Minibinder design against a LytR/AlgR family response regulator

A binder for this site has to cover hydrophobic side chains while accommodating the charged groups, hydroxyls and exposed backbone among them. The surface is made of helices and loops, and belongs to a LytR/AlgR family response regulator transcription factor from Cytophagales.

Target sequence: MKYTYVIVDDDEAFVTLLKHQLSFFDDLEFLESYGRTISAATGIERLKPDIIFLDMEVDILTGLDILKVVHPKSKIIVISNSMAYQEEADALGVHDYIQKPIESLDRLRESVDRIATS

The starting minibinder, 81 residues long: SSAKEKLEELEDEIYDNLKYAKELKEAGEEEGDDELLELVFEYLQEAFLDYIDFLRENGFSEDFLERLLEFFKRIVEKIRQ

The predicted pose of the binder on its target:
């Protein structure tokens, strides 16, 4: 059984890195990445992914704005340069909050494993 | 697909005009800028309504479209401040 995921981040180099790291996980399937908040909201509403890897700083808006529009049933894993959004993210029920740079593949595996054993 | 290309074109138009509005606001030019900024907001609203129409034609629910429109209004309010 595979969990579907999308990435919301306007840093194309980071998206490439994250996709590569996640490709080692046999239980995940990549659907799409979005660098624009409106595009992400529309894409998430259409694709209904199991997991959203969400950057807090996406183009001219924050990643949290997306959660207010789509109200997704997806599990949200925030990956951000800053911990400044953590309280607001927690209030919105995000599953995990990872500060960039990601320490290791193990950290990502642990976050995804918690989704599977919830 | 051609539907995906059309979607991207509509999104590009919205984002190009959002960037322009933000640049006008941040530049702080006084004369003509308030009138130009309002014209950009009018065009932006038209572009966004075209986007909404396209999404409706492609099966998005009215509930989602209403939330997306509210979200767009909040974006515009942030730029105006």
């Amino acid at each position: 059984m595979k969990y579907t995921y999308v990435i919301v981040d306007d840093d194309e180099a980071f998206v490439t890195l994250l996709k590569h790291q996640l490709s080692f996980f046999d239980d995940l399937e990549f659907l799409e990445s979005y660098g624009r908040t409106i595009s992400a909201a529309t894409g998430i509403e259409r694709l209904k992914p199991d997991i959203i890897f969400l950057d807090m700083e996406v183009d001219i808006l924050t990643g949290l704005d997306i959660l207010k529009v789509v109200h997704p049933k997806s599990k949200i894993i925030v990956i951000s340069n800053s911990m400044a959004y953590q309280e607001e993210a927690d209030a919105l029920g995000v599953h995990d909050y990872i500060q960039k740079p990601i320490e290791s593949l193990d950290r990502l595996r642990e976050s995804v494993d918690r989704i599977a054993t919830s | 697909s051609s539907a995906k290309e059309k979607l991207e074109e509509l999104e590009d138009e919205i984002y190009d005009n959002l960037k322009y509005a933000k640049e006008l606001k941040e530049a702080g030019e006084e004369e003509g800028d308030d009138e130009l900024l309002e014209l950009v907001f009018e065009y932006l609203q038209e572009a966004f309504l075209d986007y909404i129409d396209f999404l409706r034609e492609n099966g998005f629910s009215e509930d989602f479209l209403e939330r997306l429109l509210e979200f767009f209004k909040r974006i515009v309010e942030k730029i105006r401040q």

All structures and outcomes here came from computed predictions, not measurements. Each candidate carried swaps in the binder and was compared with the current lead, initially the starting design.

The first candidate combined Y51N, L55K and F60W. Binder Tyr51 had touched target Ile38 and hydrogen-bonded to Thr42, while binder Leu55 met Thr42 and the loop residue Phe60 covered target Thr42, Glu45 and Arg46. Relative to the current lead, predicted binding deteriorated sharply. The binder could not be placed reliably, perhaps because polar replacements removed hydrophobic cover around target Thr42.

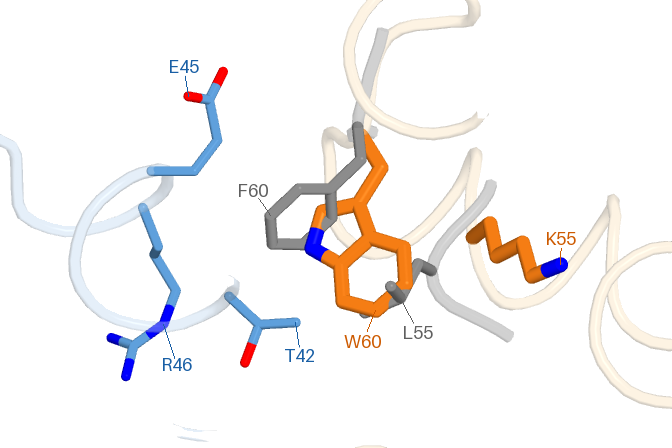
F60W and L55K beside target Thr42, Glu45 and Arg46, with old side chains gray, new ones orange and target residues blue. Only one of the repeated predictions is pictured each time, with dashes for its possible hydrogen bonds; the discussion ignores those that don't recur across predictions.

K4V and F48R changed binder Lys4, which had no lasting target contact, and Phe48, which grazed target Ile38. The binding outlook was likely negative. Neither new residue engaged the target consistently, so the contacts did not explain the decline.

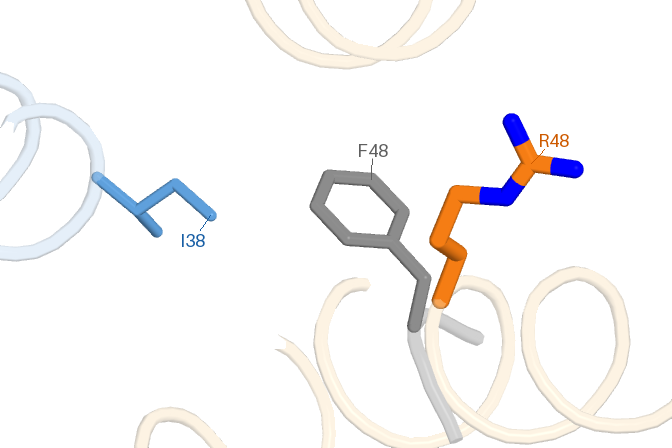
F48R near target Ile38.

F64Y and R67G altered the binder's third helix, where Phe64 lay against target Ala41, Thr42, Glu45 and Val69, and Arg67 hydrogen-bonded to the target's Val69 backbone. The pair kept predicted affinity about the same. Binder Tyr64 added hydrogen bonds to target Ala41 and Thr42, possibly offsetting the bond lost with Arg67.

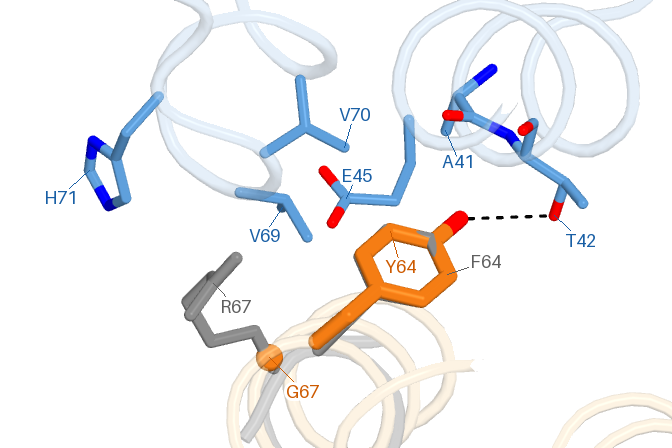
F64Y and R67G with target Ala41, Thr42, Glu45 and Val69.

F60W and R67K replaced the binder's ring over target Thr42, Glu45 and Arg46 and its hydrogen-bond donor to Val69. This variant showed essentially unchanged binding in the prediction. Binder Trp60 kept the same partners, suggesting room for a larger ring, while Lys67 only brushed target Val69 and Val70.

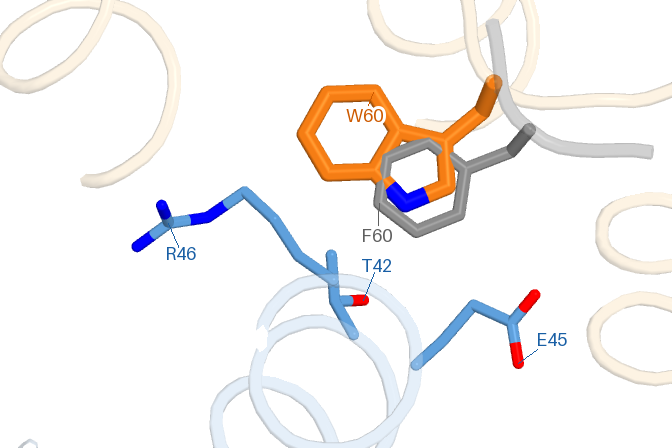
F60W against target Thr42, Glu45 and Arg46.

Next came F48W and R74Q. Binder Phe48 had skimmed target Ile38, and binder Arg74 sat near the similarly charged target Lys68. Modelled binding stayed about level with the current lead. Binder Trp48 settled against Ile38 and the charge pairing disappeared, but lost packing by binder Phe64 and Ile75 may have cancelled any benefit.

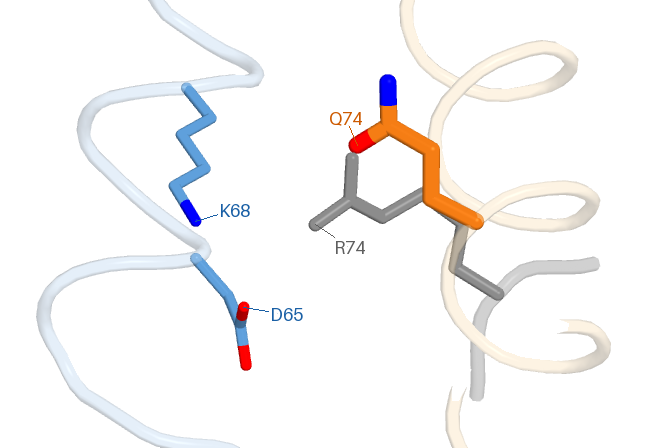
R74Q near target Asp65 and Lys68.

Y15D, F48Y and L55I were tried together. In the binder's first helix, Tyr15 rested on target Arg36 and Ile38 and hydrogen-bonded to Asp59 and the backbone of Thr37 and Ile38. Binder Phe48 and Leu55 bordered target Ile38 and Thr42, respectively. The computed outlook was strongly negative. Binder Asp15 lost the tyrosine's contacts and put negative charge beside target Asp59, a plausible cause, while the other new residues made only glancing contact.

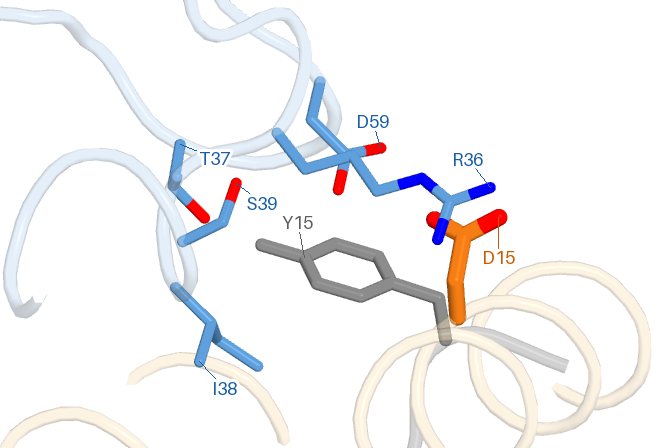
Y15D among target Arg36, Thr37, Ile38 and Asp59.

R67I and K78W replaced binder Arg67, bonded to the target's Val69 backbone, and binder Lys78, which touched target Leu61 and formed a salt bridge with Asp65. These swaps lowered predicted affinity. Binder Ile67 met target Val69, and Trp78 met target Ile60 and Leu61, but this packing apparently did not repay the lost polar interactions.

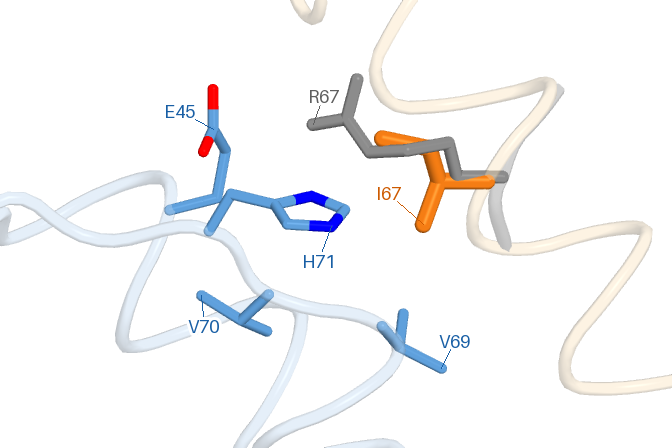
R67I beside target Glu45, Val69, Val70 and His71.

I14G and F64W changed binder Ile14, at the edge of target Ile38, and Phe64, seated among target Ala41, Thr42, Glu45 and Val69. The variant showed much poorer predicted binding, and no dependable bound arrangement emerged. Glycine may have destabilized the first helix, or tryptophan may have been too bulky for that seat.

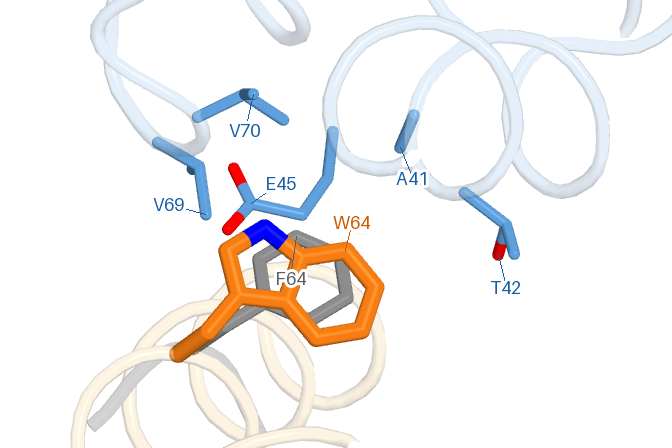
F64W with target Ala41, Thr42, Glu45 and Val69.

Y15W, Y51H and F64L altered the binder rings that reached target Arg36 through Ile38 and Asp59, Ile38 and Thr42, and the patch around Ala41, respectively. Against the current lead, computed binding fell steeply. Binder Trp15 lay on target Asp59, Ile60 and Leu61 without the old hydrogen bonds, His51 kept only target Ile38, and Leu64 kept only target Glu45. Any of these losses could have contributed.

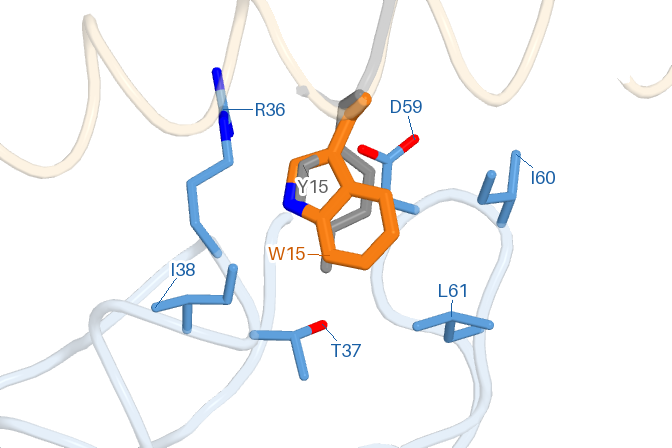
Y15W, with the old binder laid onto the new pose, near target Arg36, Ile38, Asp59, Ile60 and Leu61.

F60H, F64I and I75L followed. Binder Phe60 and Phe64 had both covered target Thr42 and Glu45, and binder Ile75 touched target Ile38 and Leu61. The predicted outlook was very unfavorable. Binder His60 scarcely reached target Thr42, Ile64 retained only target Glu45, and Leu75 only target Leu61. The smaller replacements for the phenylalanines probably left the target helix poorly covered.

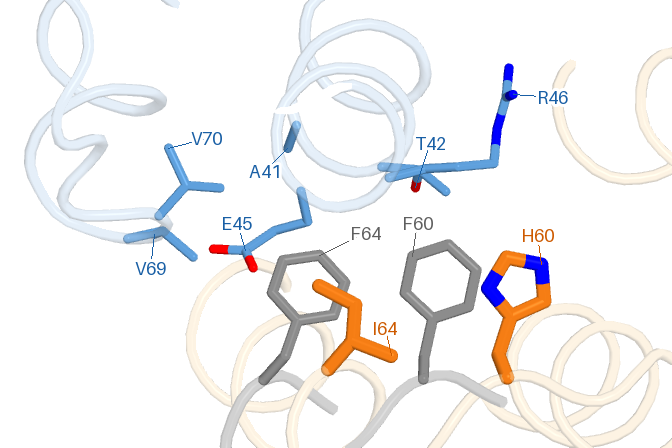
F64I and F60H facing target Ala41, Thr42, Glu45 and Arg46.

F64Y and R67Q revisited the binder's ring beside target Ala41 and Thr42 and its bond to the Val69 backbone. Together they left expected affinity roughly unchanged. Binder Tyr64 again hydrogen-bonded to Ala41 and Thr42, while Gln67 made only faint contact. Tyrosine thus seemed a workable substitute for Phe64.

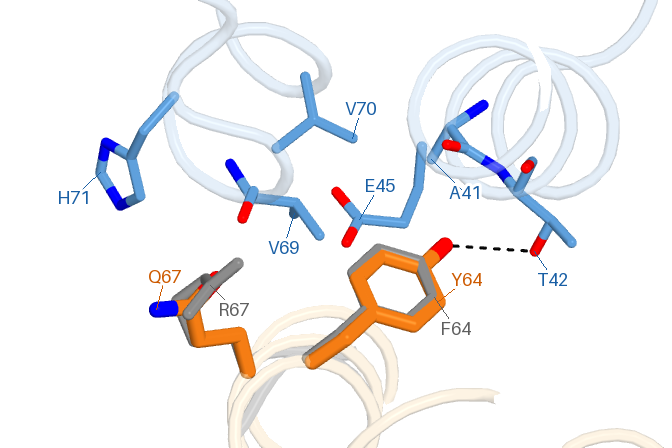
F64Y and R67Q with target Ala41, Thr42, Val69 and His71.

Y15E and L55R replaced the binder tyrosine bonded to target Thr37, Ile38 and Asp59, and the leucine on target Thr42. This variant showed poorer modelled binding. Binder Glu15 hydrogen-bonded to target Arg36 and the backbone of Ile38 and Ser39, and binder Arg55 to target Thr42. Those bonds may have softened the cost of placing another acid near target Asp59.

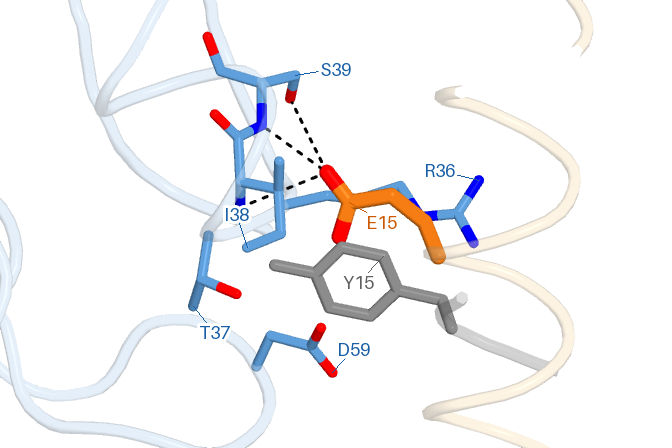
Y15E among target Arg36, Ile38, Ser39 and Asp59.

Another candidate carried K22F, L36K and F71M. Binder Lys22 had grazed target Ile60, binder Leu36 had no regular target partner, and binder Phe71 touched target Thr37, Ile38, Leu61, Asp65 and Val69. Predicted binding improved, and this became the current lead. Binder Phe22 lay against Ile60, Met71 kept Asp65 and Val69, and Lys36 stayed out of the interface. Binder Arg67 also gained a salt bridge to target Glu45. Covering the hydrophobic Ile60 plausibly helped, although no swap was tested alone.

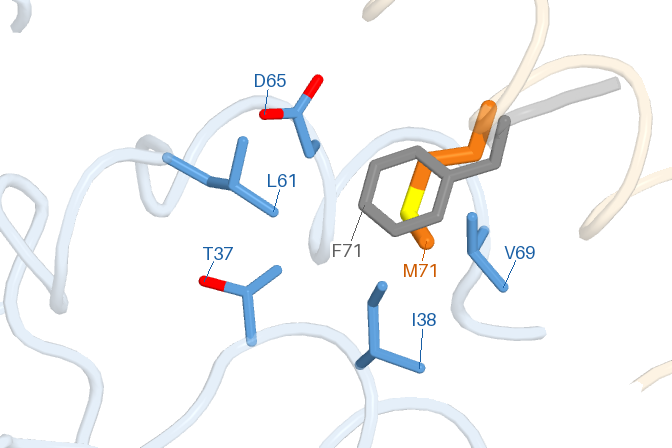
F71M beside target Thr37, Ile38, Leu61, Asp65 and Val69.

Y15H, L18F and Y51N were made on that lead. Binder Tyr15 held its network around target Ile38 and Asp59, Leu18 touched target Ile60 and Leu61, and Tyr51 spanned target Ile38 and Thr42. The computed outlook was heavily negative. Binder His15 still bonded to Asp59 but lost the backbone bonds, Phe18 kept only Ile60, and Asn51 lost the Thr42 bond. The shorter replacements for tyrosine probably lacked the reach.

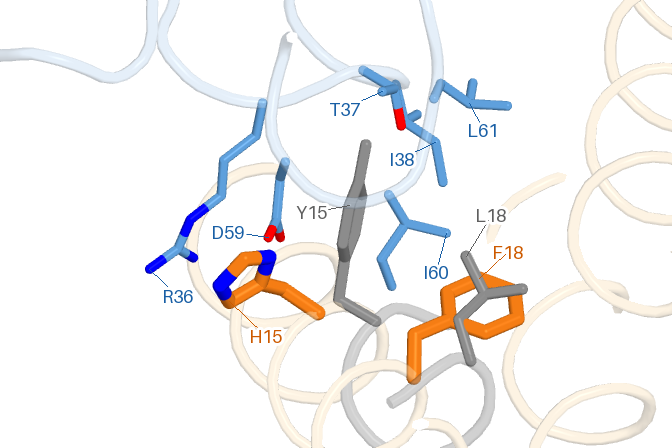
Y15H and L18F with target Arg36, Ile38, Asp59 and Ile60.

F22E and L55M changed the binder residues resting on target Ile60 and Thr42. They reduced predicted affinity. Both contacts survived, but glutamate was presumably a poorer neighbor for isoleucine, and the salt bridge from binder Arg67 to target Glu45 also disappeared.

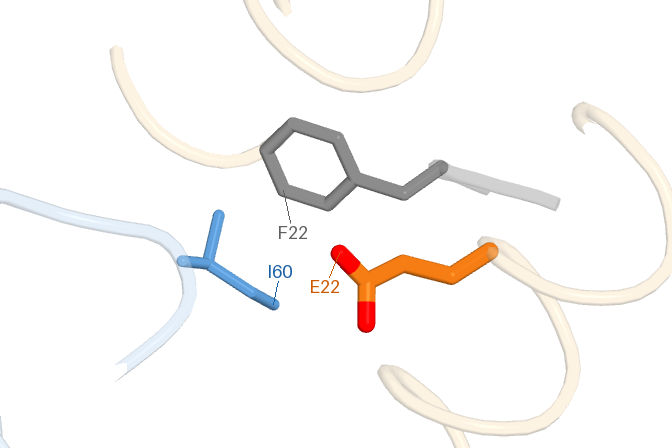
F22E beside target Ile60.

E11I and L68M replaced binder Glu11, hydrogen-bonded to target Ser39, and binder Leu68, which hardly reached target Ala41 and Thr42. The variant showed better predicted binding and became the current lead. Binder Ile11 lay on target Ile38 and Ser39, Met68 reached target Ala41 and Val69, and Glu8 gained a salt bridge with target Arg36. The added nonpolar contact may have outweighed the lost hydrogen bond, though neither swap could be credited separately.

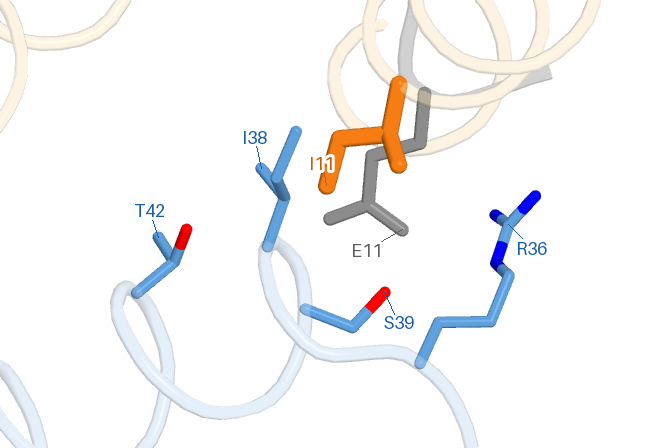
E11I near target Arg36, Ile38, Ser39 and Thr42.

R67A and I75V shortened binder Arg67, linked to target Glu45 and the Val69 backbone, and Ile75, which touched target Leu61. Relative to the current lead, expected binding held about steady. Binder Ala67 and Val75 still touched Val69 and Leu61, respectively, and a new salt bridge from binder Arg74 to target Asp65 may have compensated for the lost polar links.

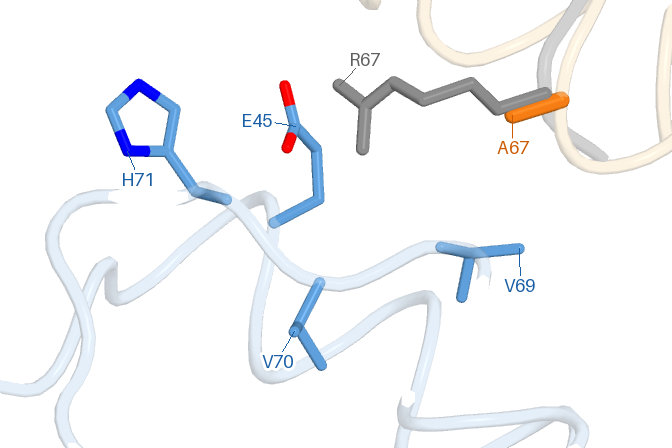
R67A beside target Glu45, Val69, Val70 and His71.

I11L and M71F changed binder Ile11, on target Ile38 and Ser39, and Met71, on target Asp65 and Val69. The binding outlook was likely negative in the prediction. Both replacements kept those partners, and binder Phe71 added target Leu61, but binder Phe64 lost target Ala41 and Val69. The restored ring may have disturbed nearby packing, although Leu11 could also have been responsible.

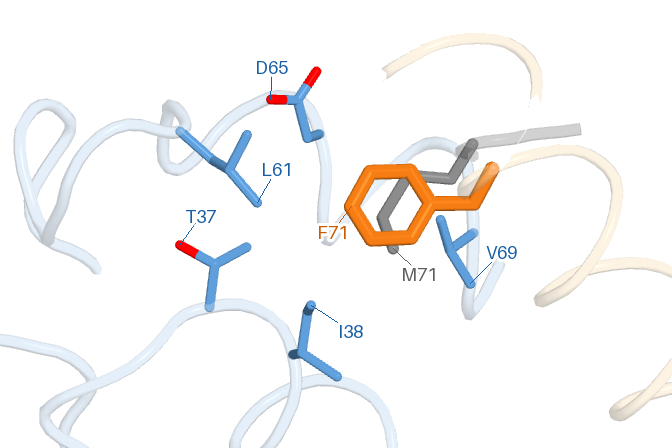
M71F with target Thr37, Ile38, Leu61, Asp65 and Val69.

The best design overall carried E11I, K22F, L36K, L68M and F71M. It was predicted to bind better than the start, with a confidently modelled interface.

Final sequence: SSAKEKLEELIDEIYDNLKYAFELKEAGEEEGDDEKLELVFEYLQEAFLDYIDFLRENGFSEDFLERMLEMFKRIVEKIRQ

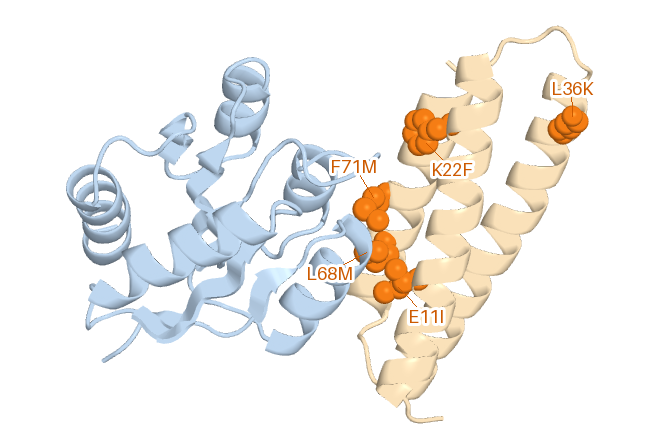
The final complex, with the target pale blue, the binder pale orange and side chains that differ from the start as orange spheres.

Overall, the predictions favored a binder built around aromatic side chains: Tyr15 bonding to target Asp59 and the Thr37 and Ile38 backbone, Tyr51 spanning target Ile38 and Thr42, and Phe60 and Phe64 covering the target helix around Glu45. Tryptophan was tolerated at binder position 60 and tyrosine at 64. Around that core they favored nonpolar binder residues, with Ile11 on target Ile38, Leu18 and Phe22 on target Ile60, and flexible Met68 and Met71 on target Val69. The best design also paired binder Glu8 and Asp12 with target Arg36, and binder Lys78 with target Asp65, whereas binder Arg67 was often replaceable.

The predictions disfavored candidates that replaced Tyr15 or Tyr51, put an acid beside target Asp59 or Ile60, or placed an aliphatic residue or tryptophan at binder position 64. Because swaps always came in groups, each of these preferences remained an inference.